A surface that mixes carboxylates, hydroxyls and exposed backbone with small nonpolar patches poses a problem of compensation: a binder must repay the polar groups for the water it displaces while fitting closely between them. Such a site on the bacterial lysine N-acyltransferase MbtK was the target of a 118-residue nanobody.

Target sequence: MMEISFRPVEHRDFPLLLAWLARPHVREWWDNGDDTLEKVAAHYGSPSAARFIALQGEGRPIGYIQYYRADADEVGVDMFLGEPELVGRGVGTATLRAFLGLVAQREHPRTVIVDPDPRNGRAIRCYTKVGFQPVATITNDDGHPALIMRLDLRTPTPDKEGTT

Starting nanobody: QVKLEESGGGLVQAGGSLRLSCAASGRTFSIRAMGWFRQTPGKERELVAAINLADGSTHYADSVKGRFTISRDNAKSTVYLQMNSLKPEDTAVYYCAADVRRRWWSYWGPGTQVTVSS

The predicted pose of the binder on its target:
């Protein structure tokens, strides 16, 4: 797998994000109605999360990934791959593993969570391979279900990671 | 539920100042950031300023940077927008918005009119 790196989202990235957000594979699970540059700027320029462009190899943009501090010891992560040919090829797993290293270094959380739609089997399989475990299903403020999956970073890496 | 209510709008001459307030009520513990948007007729709402309620970090639109300041009073669940050096181009309805966990700008106030006369 080519090396995965990250750079912070900047204003110049909003046209790229707009193009990615219009694609069917992204819209299936990441549809906030962001269909103009103004809406993209409002959502992806917000300080509510730390926001990154994921890069592969010599700087090819491949997706979007963010973290936010859910509480003092817990960070939430959310992501999508922007290029459809990368979906289902282990790129999401590799991207998330690399990003967890960045999160650990910057935030030192005890735990990390992700919250895919319970129907999103591809995302759930990706998170399971990384080592996330389901802990609860909740109802979001908009009425939609989310499966909370958690990864405990403060636990030394026991042999359980060999089962992902 | 979160409810948002703006105050402080009105008519002001160019070069003047206004201070907007937005009070949040209800389940305010779920709010991660609050912000101000503005909208002129026929255009989409644009983000003017936003503040992270945990660490105080801020974001400003380029058109208002240096003139507008967002601030917070977490004890009152209130954010403020100090608008200085106002221009006729700042005329708009200003909306307060709250960003909760997975809901980007999920809650909105009814808006307050700001009119800057030349």
């Amino acid at each position: 797998m080519m090396e995965i790196s990250f750079r912070p989202v900047e204003h110049r990235d909003f046209p790229l994000l707009l193009a990615w957000l219009a694609r069917p594979h992204v819209r299936e699970w990441w549809d906030n109605g962001d269909d103009t540059l103004e809406k993209v700027a409002a959502h992806y320029g917000s300080p509510s999360a730390a926001r990154f462009i994921a890069l592969q190899g010599e700087g090819r943009p491949i997706g979007y990934i963010q973290y936010y501090r859910a509480d003092a010891d817990e960070v939430g992560v959310d992501m999508f791959l922007g290029e459809p040919e990368l979906v289902g090829r282990g790129v999401g797993t590799a991207t998330l593993r690399a990003f967890l290293g960045l999160v650990a270094q910057r935030e030192h959380p005890r735990t990390v969570i992700v919250d895919p739609d319970p129907r999103n089997g591809r995302a759930i399989r990706c998170y399971t391979k990384v080592g996330f475990q389901p802990v609860a299903t909740i109802t979001n403020d908009d009425g939609h279900p989310a499966l909370i999956m958690r990864l405990d970073l403060r636990t030394p890496t026991p042999d359980k990671e060999g089962t992902t | 539920q979160v409810k948002l209510e703006e105050s402080g709008g009105g008519l002001v001459q160019a070069g003047g100042s206004l201070r907007l307030s937005c009070a949040a009520s209800g389940r305010t513990f779920s709010i991660r950031a609050m912000g101000w948007f503005r909208q002129t007729p026929g255009k989409e709402r644009e983000l003017v300023a936003a503040i992270n309620l945990a660490d105080g970090s801020t974001h400003y639109a380029d058109s208002v940077k240096g003139r507008f300041t967002i601030s917070r009073d977490n004890a009152k669940s209130t954010v403020y927008l100090q608008m200085n050096s106002l221009k006729p181009e700042d005329t708009a309805v200003y909306y307060c918005a709250a960003d909760v966990r997975r809901r980007w700008w999920s809650y909105w106030g009814p808006g307050t009119q700001v009119t800057v006369s030349s």

Numbering is sequential along each chain and follows no antibody scheme. Every structure and effect was computed, and none was confirmed by experiment.

Initially, the nanobody's framework and three binding loops (CDRs) met the target between Ala42 and Ser48, while its arginines paired with target Asp115 and Asp141. Each mutant was compared with the parent sequence, meaning the best design up to that point.

## Mutant 1

Asp99Ser, Arg101Lys and Arg102Leu brought a large predicted loss. In the parent's CDR3, Asp99 hydrogen-bonded to target Ser48, and both arginines formed salt bridges with target Asp115. No reliable binding geometry emerged, perhaps because lysine and leucine could not replace two guanidinium groups.

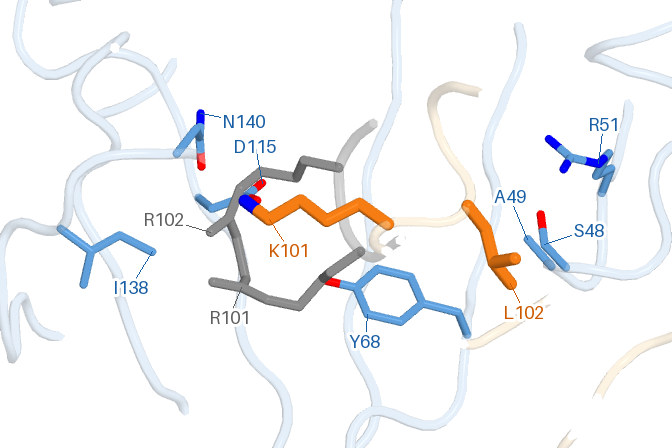
Arg102Leu and Arg101Lys overlaid on the parent pose near target Tyr68 and Asp115, with old side chains gray, new ones orange and target residues blue. Only one of the repeated predictions is pictured each time, with dashes for its possible hydrogen bonds; the text goes by what most predictions agree on, which may be fewer bonds.

## Mutant 2

With Ala33Ile, Asp99Glu and Arg102Tyr, computed binding went down sharply. Two side chains touching target Ser48 grew, and a positive charge beside target Asp115 disappeared. Either change could have mattered, but the mutant's placement was too uncertain to tell.

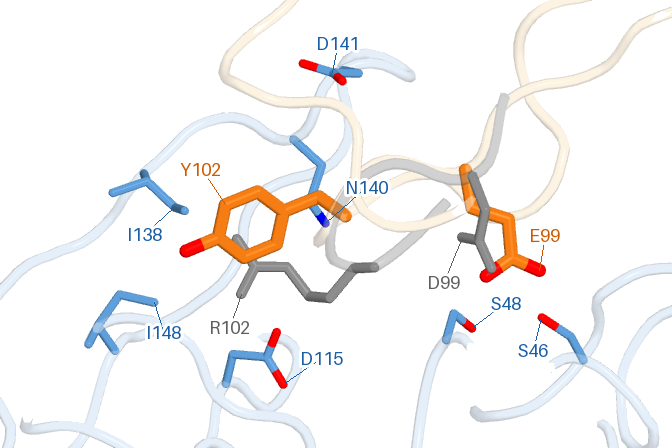
Arg102Tyr and Asp99Glu overlaid on the parent pose near target Ser48 and Asp115.

## Mutant 3

Arg27Leu and Arg102Trp were predicted to destabilize the complex. Leu27 in CDR1 gave up the salt bridge to target Asp141, although binder Tyr107 gained a hydrogen bond there. Trp102 hydrogen-bonded to target Tyr68 and Asp115 and lay against Gly76 through Asp78. These neutral contacts apparently did not repay the lost ion pairs.

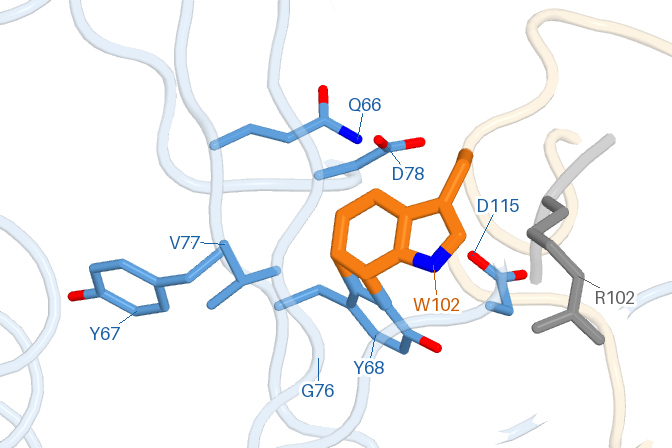
Arg102Trp among target Tyr68, Gly76, Val77, Asp78 and Asp115.

## Mutant 4

The modelled interface deteriorated badly with Asp99Arg and Arg102His, leaving no dependable pose. A long cation replaced the hydrogen-bond partner of target Ser48, and histidine, usually neutral, was probably a poor counterion for target Asp115.

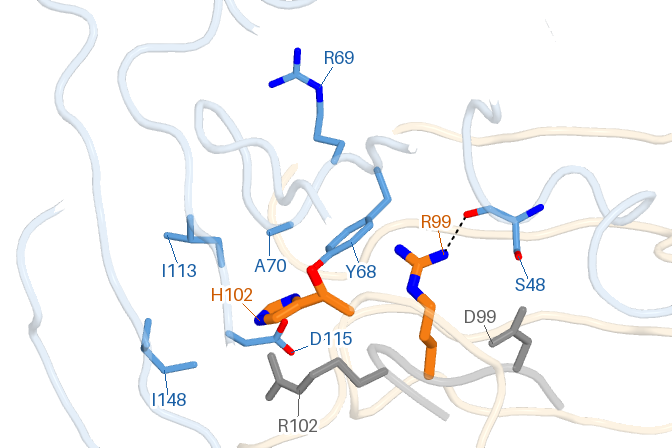
Arg102His and Asp99Arg with target Ser48, Tyr68 and Asp115.

## Mutant 5

Asp99Glu and Arg101Ile produced a predicted gain. The longer Glu99 hydrogen-bonded to target Ser46 as well as Ser48, while Ile101 exchanged the salt bridge to target Asp115 for packing against Tyr68. Binder Arg102 still paired with Asp115, which may have made that exchange affordable. Framework Glu44 also gained contact with target Glu38. Both mutations entered the parent sequence.

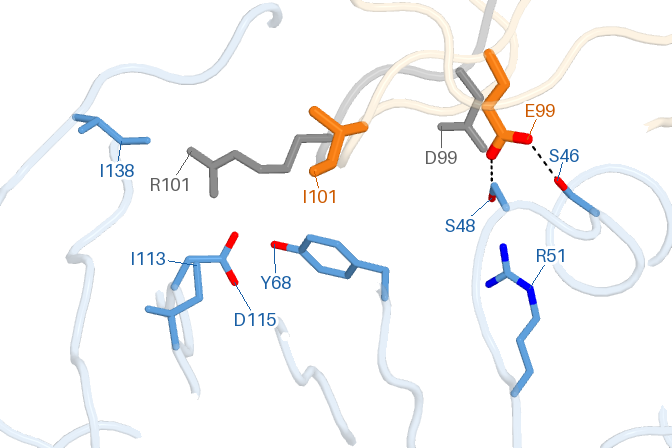
Arg101Ile and Asp99Glu with target Ser46, Ser48, Tyr68 and Asp115.

## Mutant 6

The mutant carrying Ala33Asn, Arg102Lys and Arg103Lys was predicted to bind far more weakly. Arg102 had engaged target Asp115 and Asn140, and Arg103 had rested on Asp141 and Asp142. Conserving charge did not secure a credible pose, so arginine's shape or the small size of Ala33 beside target Ser48 may have mattered.

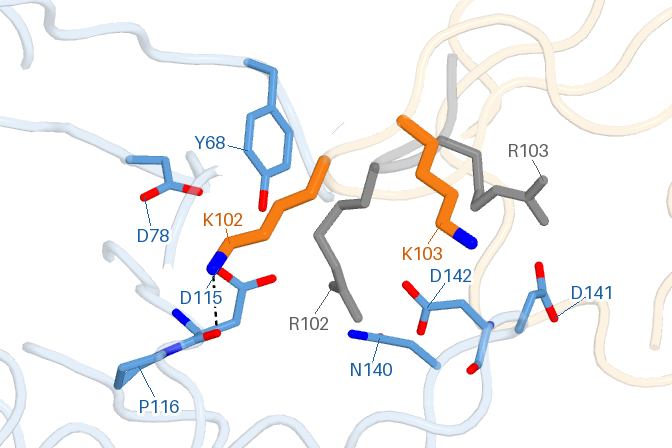
Arg102Lys and Arg103Lys near target Asp115, Asn140, Asp141 and Asp142.

## Mutant 7

Glu99Ser and Trp105Leu sent computed binding steeply down, and the new contacts could not be assigned. Serine was probably too short to span target Ser46 and Ser48. Leucine lacked the indole NH with which Trp105 could donate a hydrogen bond to the backbone of target Ala42.

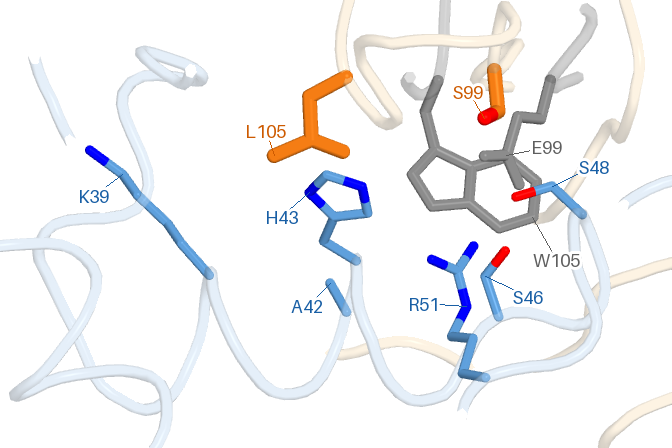
Glu99Ser and Trp105Leu beside target Ala42, Ser46 and Ser48.

## Mutant 8

A large predicted loss followed Asn52Phe and Trp104Leu. Binder Asn52 had hydrogen-bonded to the backbone of target Pro47, while Trp104 had bonded to target Asn32 and touched His43 and Tyr44. Neither new side chain could form hydrogen bonds, a possible reason why no clear pose emerged.

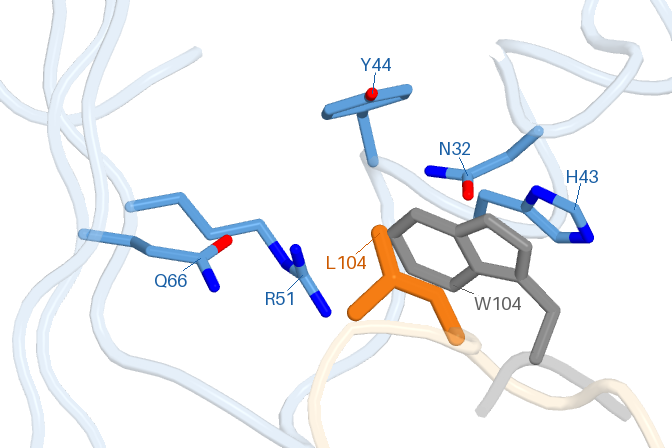
Trp104Leu with target Asn32, His43 and Tyr44.

## Mutant 9

Ala33Glu and Ala50Glu were predicted to destabilize the complex severely. The alanine methyls had sat against target Ser48 and Pro47, respectively. Carboxylates there would plausibly be crowded and poorly hydrated, although the mutant's geometry remained unresolved.

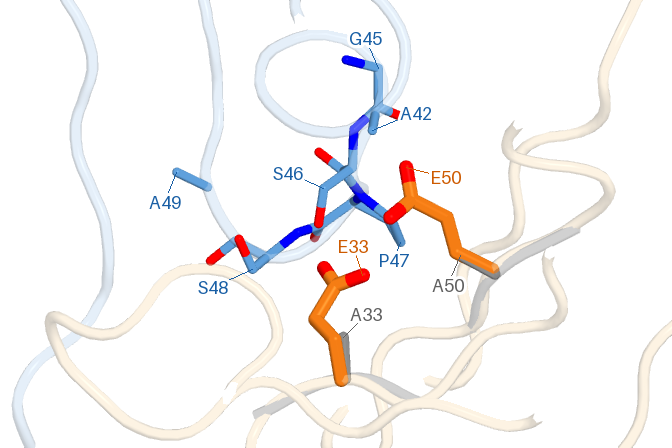
Ala50Glu and Ala33Glu overlaid on the parent pose at target Pro47 and Ser48.

## Mutant 10

With Ile51Pro and Trp105Phe, the modelled interface deteriorated greatly and had no trustworthy arrangement. Ile51 had only grazed target Pro47, but proline might have distorted CDR2. Phenylalanine kept an aromatic ring at position 105 but offered no donor for the backbone of target Ala42.

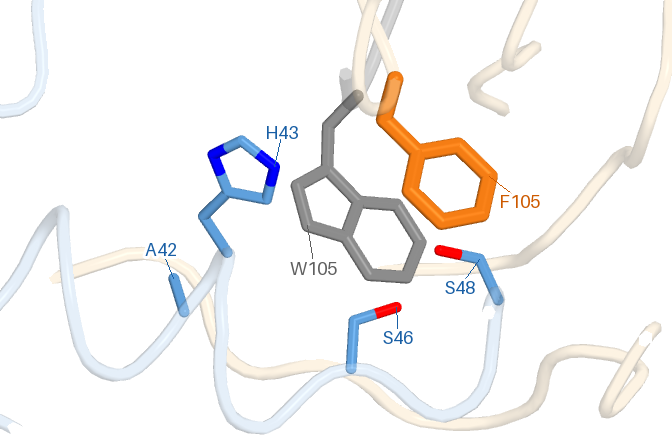
Trp105Phe near target Ala42, His43 and Ser46.

## Mutant 11

Arg32Glu, Arg103Leu and Trp105Glu caused a large predicted loss. Binder Arg32 had brushed target Arg69, Arg103 had lain on Asp141 and Asp142, and Trp105 had covered Ala42 and Ser46. Replacing that indole with a carboxylate seemed costly, but without a reliable pose the cause stayed open.

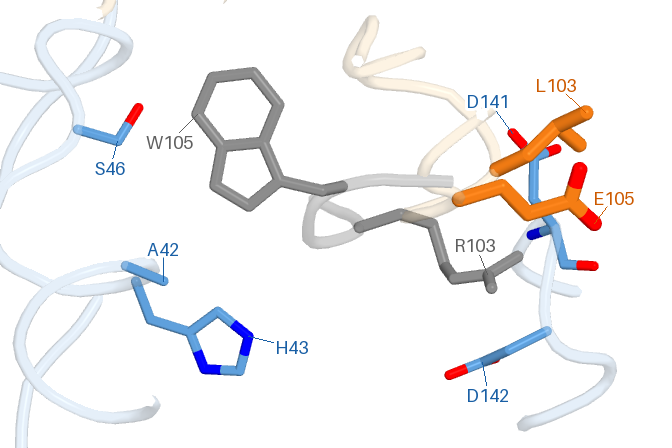
Arg103Leu and Trp105Glu overlaid on the parent pose near target Ala42, Asp141 and Asp142.

## Mutant 12

Asp55Thr, Ile101Arg and Trp104Gly left computed binding essentially unchanged. Position 55 made no lasting contact in either form. Arg101 regained its salt bridge to target Asp115 and hydrogen-bonded to Tyr68, whereas Gly104 kept only a faint contact with His43. Packing by binder Glu44, His59 and Arg102 also diminished. Gains and losses apparently cancelled, and the parent sequence was retained.

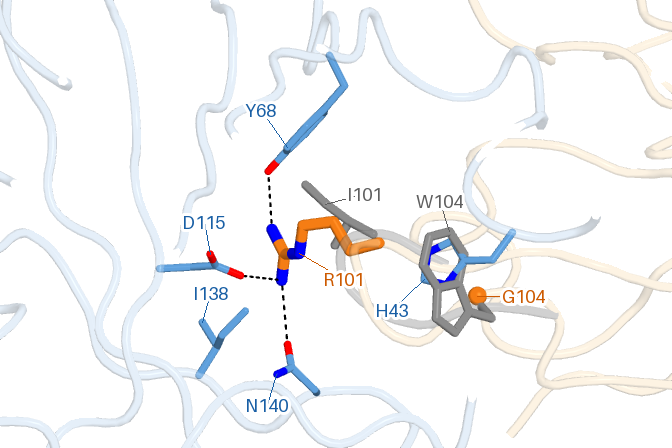
Ile101Arg and Trp104Gly near target His43, Tyr68 and Asp115, with the parent overlaid on the mutant pose.

## Mutant 13

After Glu99Gly, Arg103Phe and Trp104Tyr, the nanobody was predicted to bind much more weakly and could not be placed with confidence. Glycine removed the carboxylate linking target Ser46 and Ser48, a plausible cause that could not be separated from the two aromatic substitutions.

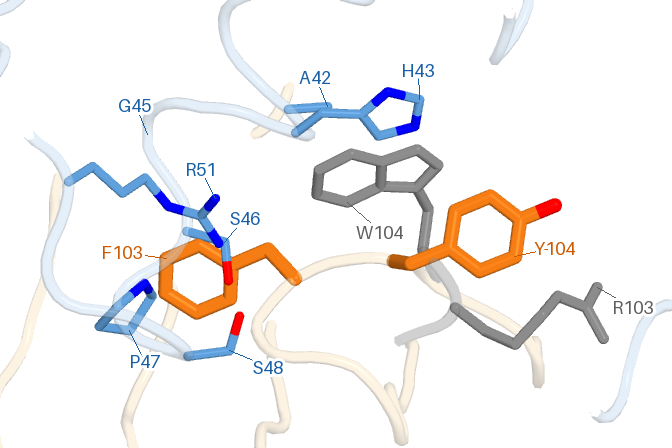
Trp104Tyr and Arg103Phe overlaid on the parent pose, with target His43, Ser46 and Ser48.

## Mutant 14

Computed binding fell steeply with Ala33Phe, Ser57Thr and Arg103Gln. Ser57 had scarcely reached target Pro47, and Arg103 had contacted Asp141 and Asp142. No convincing complex emerged, possibly because a phenyl ring could not fit where Ala33 met target Ser48.

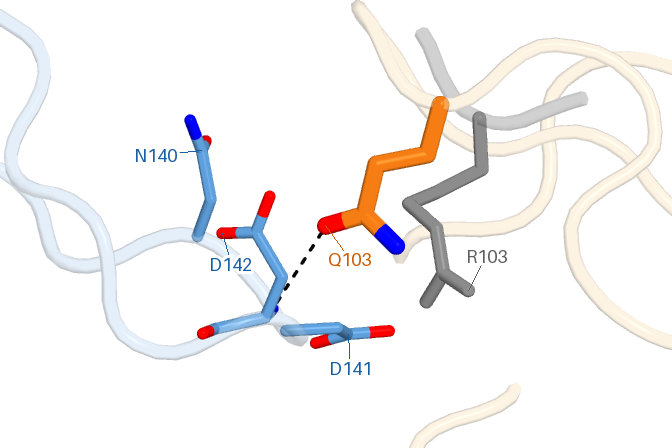
Arg103Gln beside target Asn140, Asp141 and Asp142.

## Mutant 15

Ala54Leu, Ser57Asp and Arg103Leu were predicted to stabilize the complex. In CDR2, Leu54 reached target Arg69 where alanine had made no stable contact, and Asp57 turned a glancing touch on Pro47 into packing. Leu103 still lay against target Asp141 and Asp142, suggesting that this contact needed no positive charge, and binder Tyr107 gained a hydrogen bond to Asp141. The broader footprint may explain the gain. All three mutations joined the parent sequence.

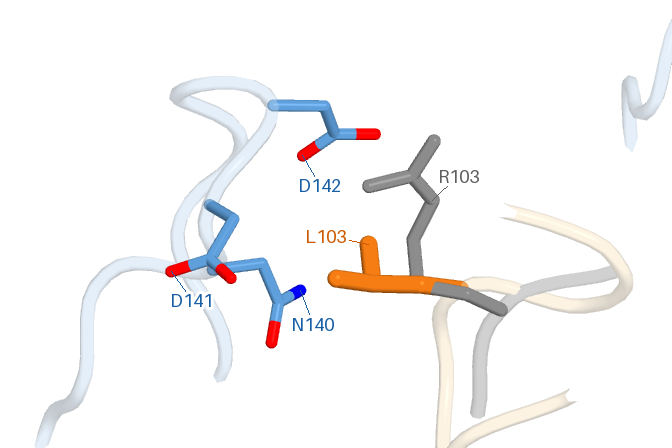
Arg103Leu beside target Asn140, Asp141 and Asp142.

## Mutant 16

Arg32Lys, Ala50Pro and Asp57Thr gave a large predicted loss that their own contacts did not explain. Lys32 preserved a hydrogen bond to the backbone of target Arg69, and Pro50 and Thr57 still touched Pro47. However, binder His59 lost its packing against target Gly45 and Pro47, as did Glu44 against Glu38, suggesting an indirect disturbance.

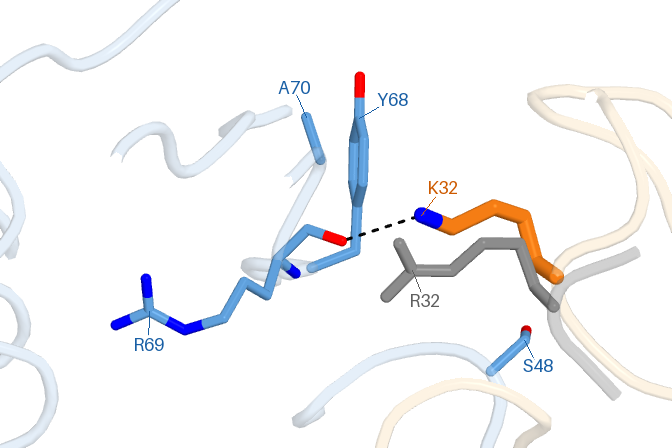
Arg32Lys with target Ser48, Tyr68, Arg69 and Ala70.

## Mutant 17

Ala50Val and Thr58Gln made the modelled interface deteriorate sharply, with no well-defined pose. Ala50 had packed against target Pro47, which Thr58 only skimmed, so crowding by the branched valine was a reasonable suspicion.

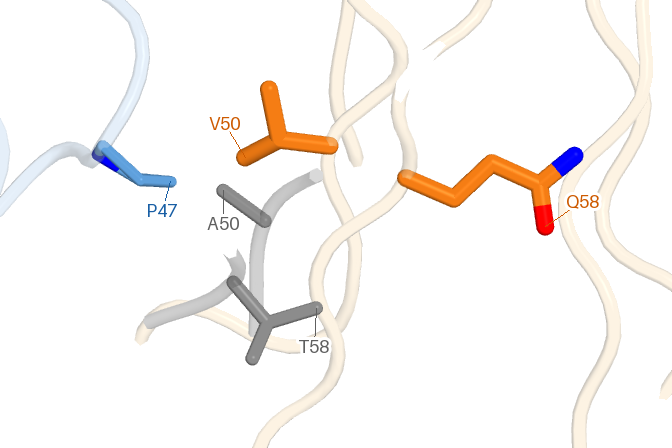
Ala50Val and Thr58Gln around target Pro47.

## The resulting design

Mutant 15 was the best overall, carrying Ala54Leu, Ser57Asp, Asp99Glu, Arg101Ile and Arg103Leu. It was predicted to bind far more tightly than the starting nanobody, although its interface was modelled with only moderate confidence.

Final sequence: QVKLEESGGGLVQAGGSLRLSCAASGRTFSIRAMGWFRQTPGKERELVAAINLLDGDTHYADSVKGRFTISRDNAKSTVYLQMNSLKPEDTAVYYCAAEVIRLWWSYWGPGTQVTVSS

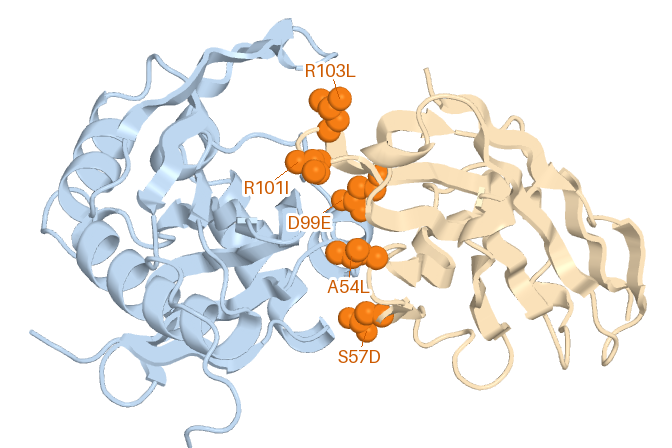
The final complex, with the target pale blue, the binder pale orange and side chains that differ from the start as orange spheres.

Because mutations always came in groups, the preferences of single positions remain inferences. The predictions favored a polar core in the binder: Glu99 spanning target Ser46 and Ser48, Arg102 paired with Asp115, and Trp105, Asn52 and His59 hydrogen-bonded to the target backbone. Around it, they favored aliphatic side chains at binder positions 54, 101 and 103, against target Arg69, Tyr68 and the Asp141–Asp142 pair, along with Asp57 on target Pro47. Binder Trp104 was dispensable in one mutant that also restored Arg101.

The changes to avoid were enlarging binder Ala33 or Ala50, which faced target Ser48 and Pro47, and replacing Arg102 or Trp105. Every mutant that did so, or that removed the carboxylate at position 99, showed a predicted loss.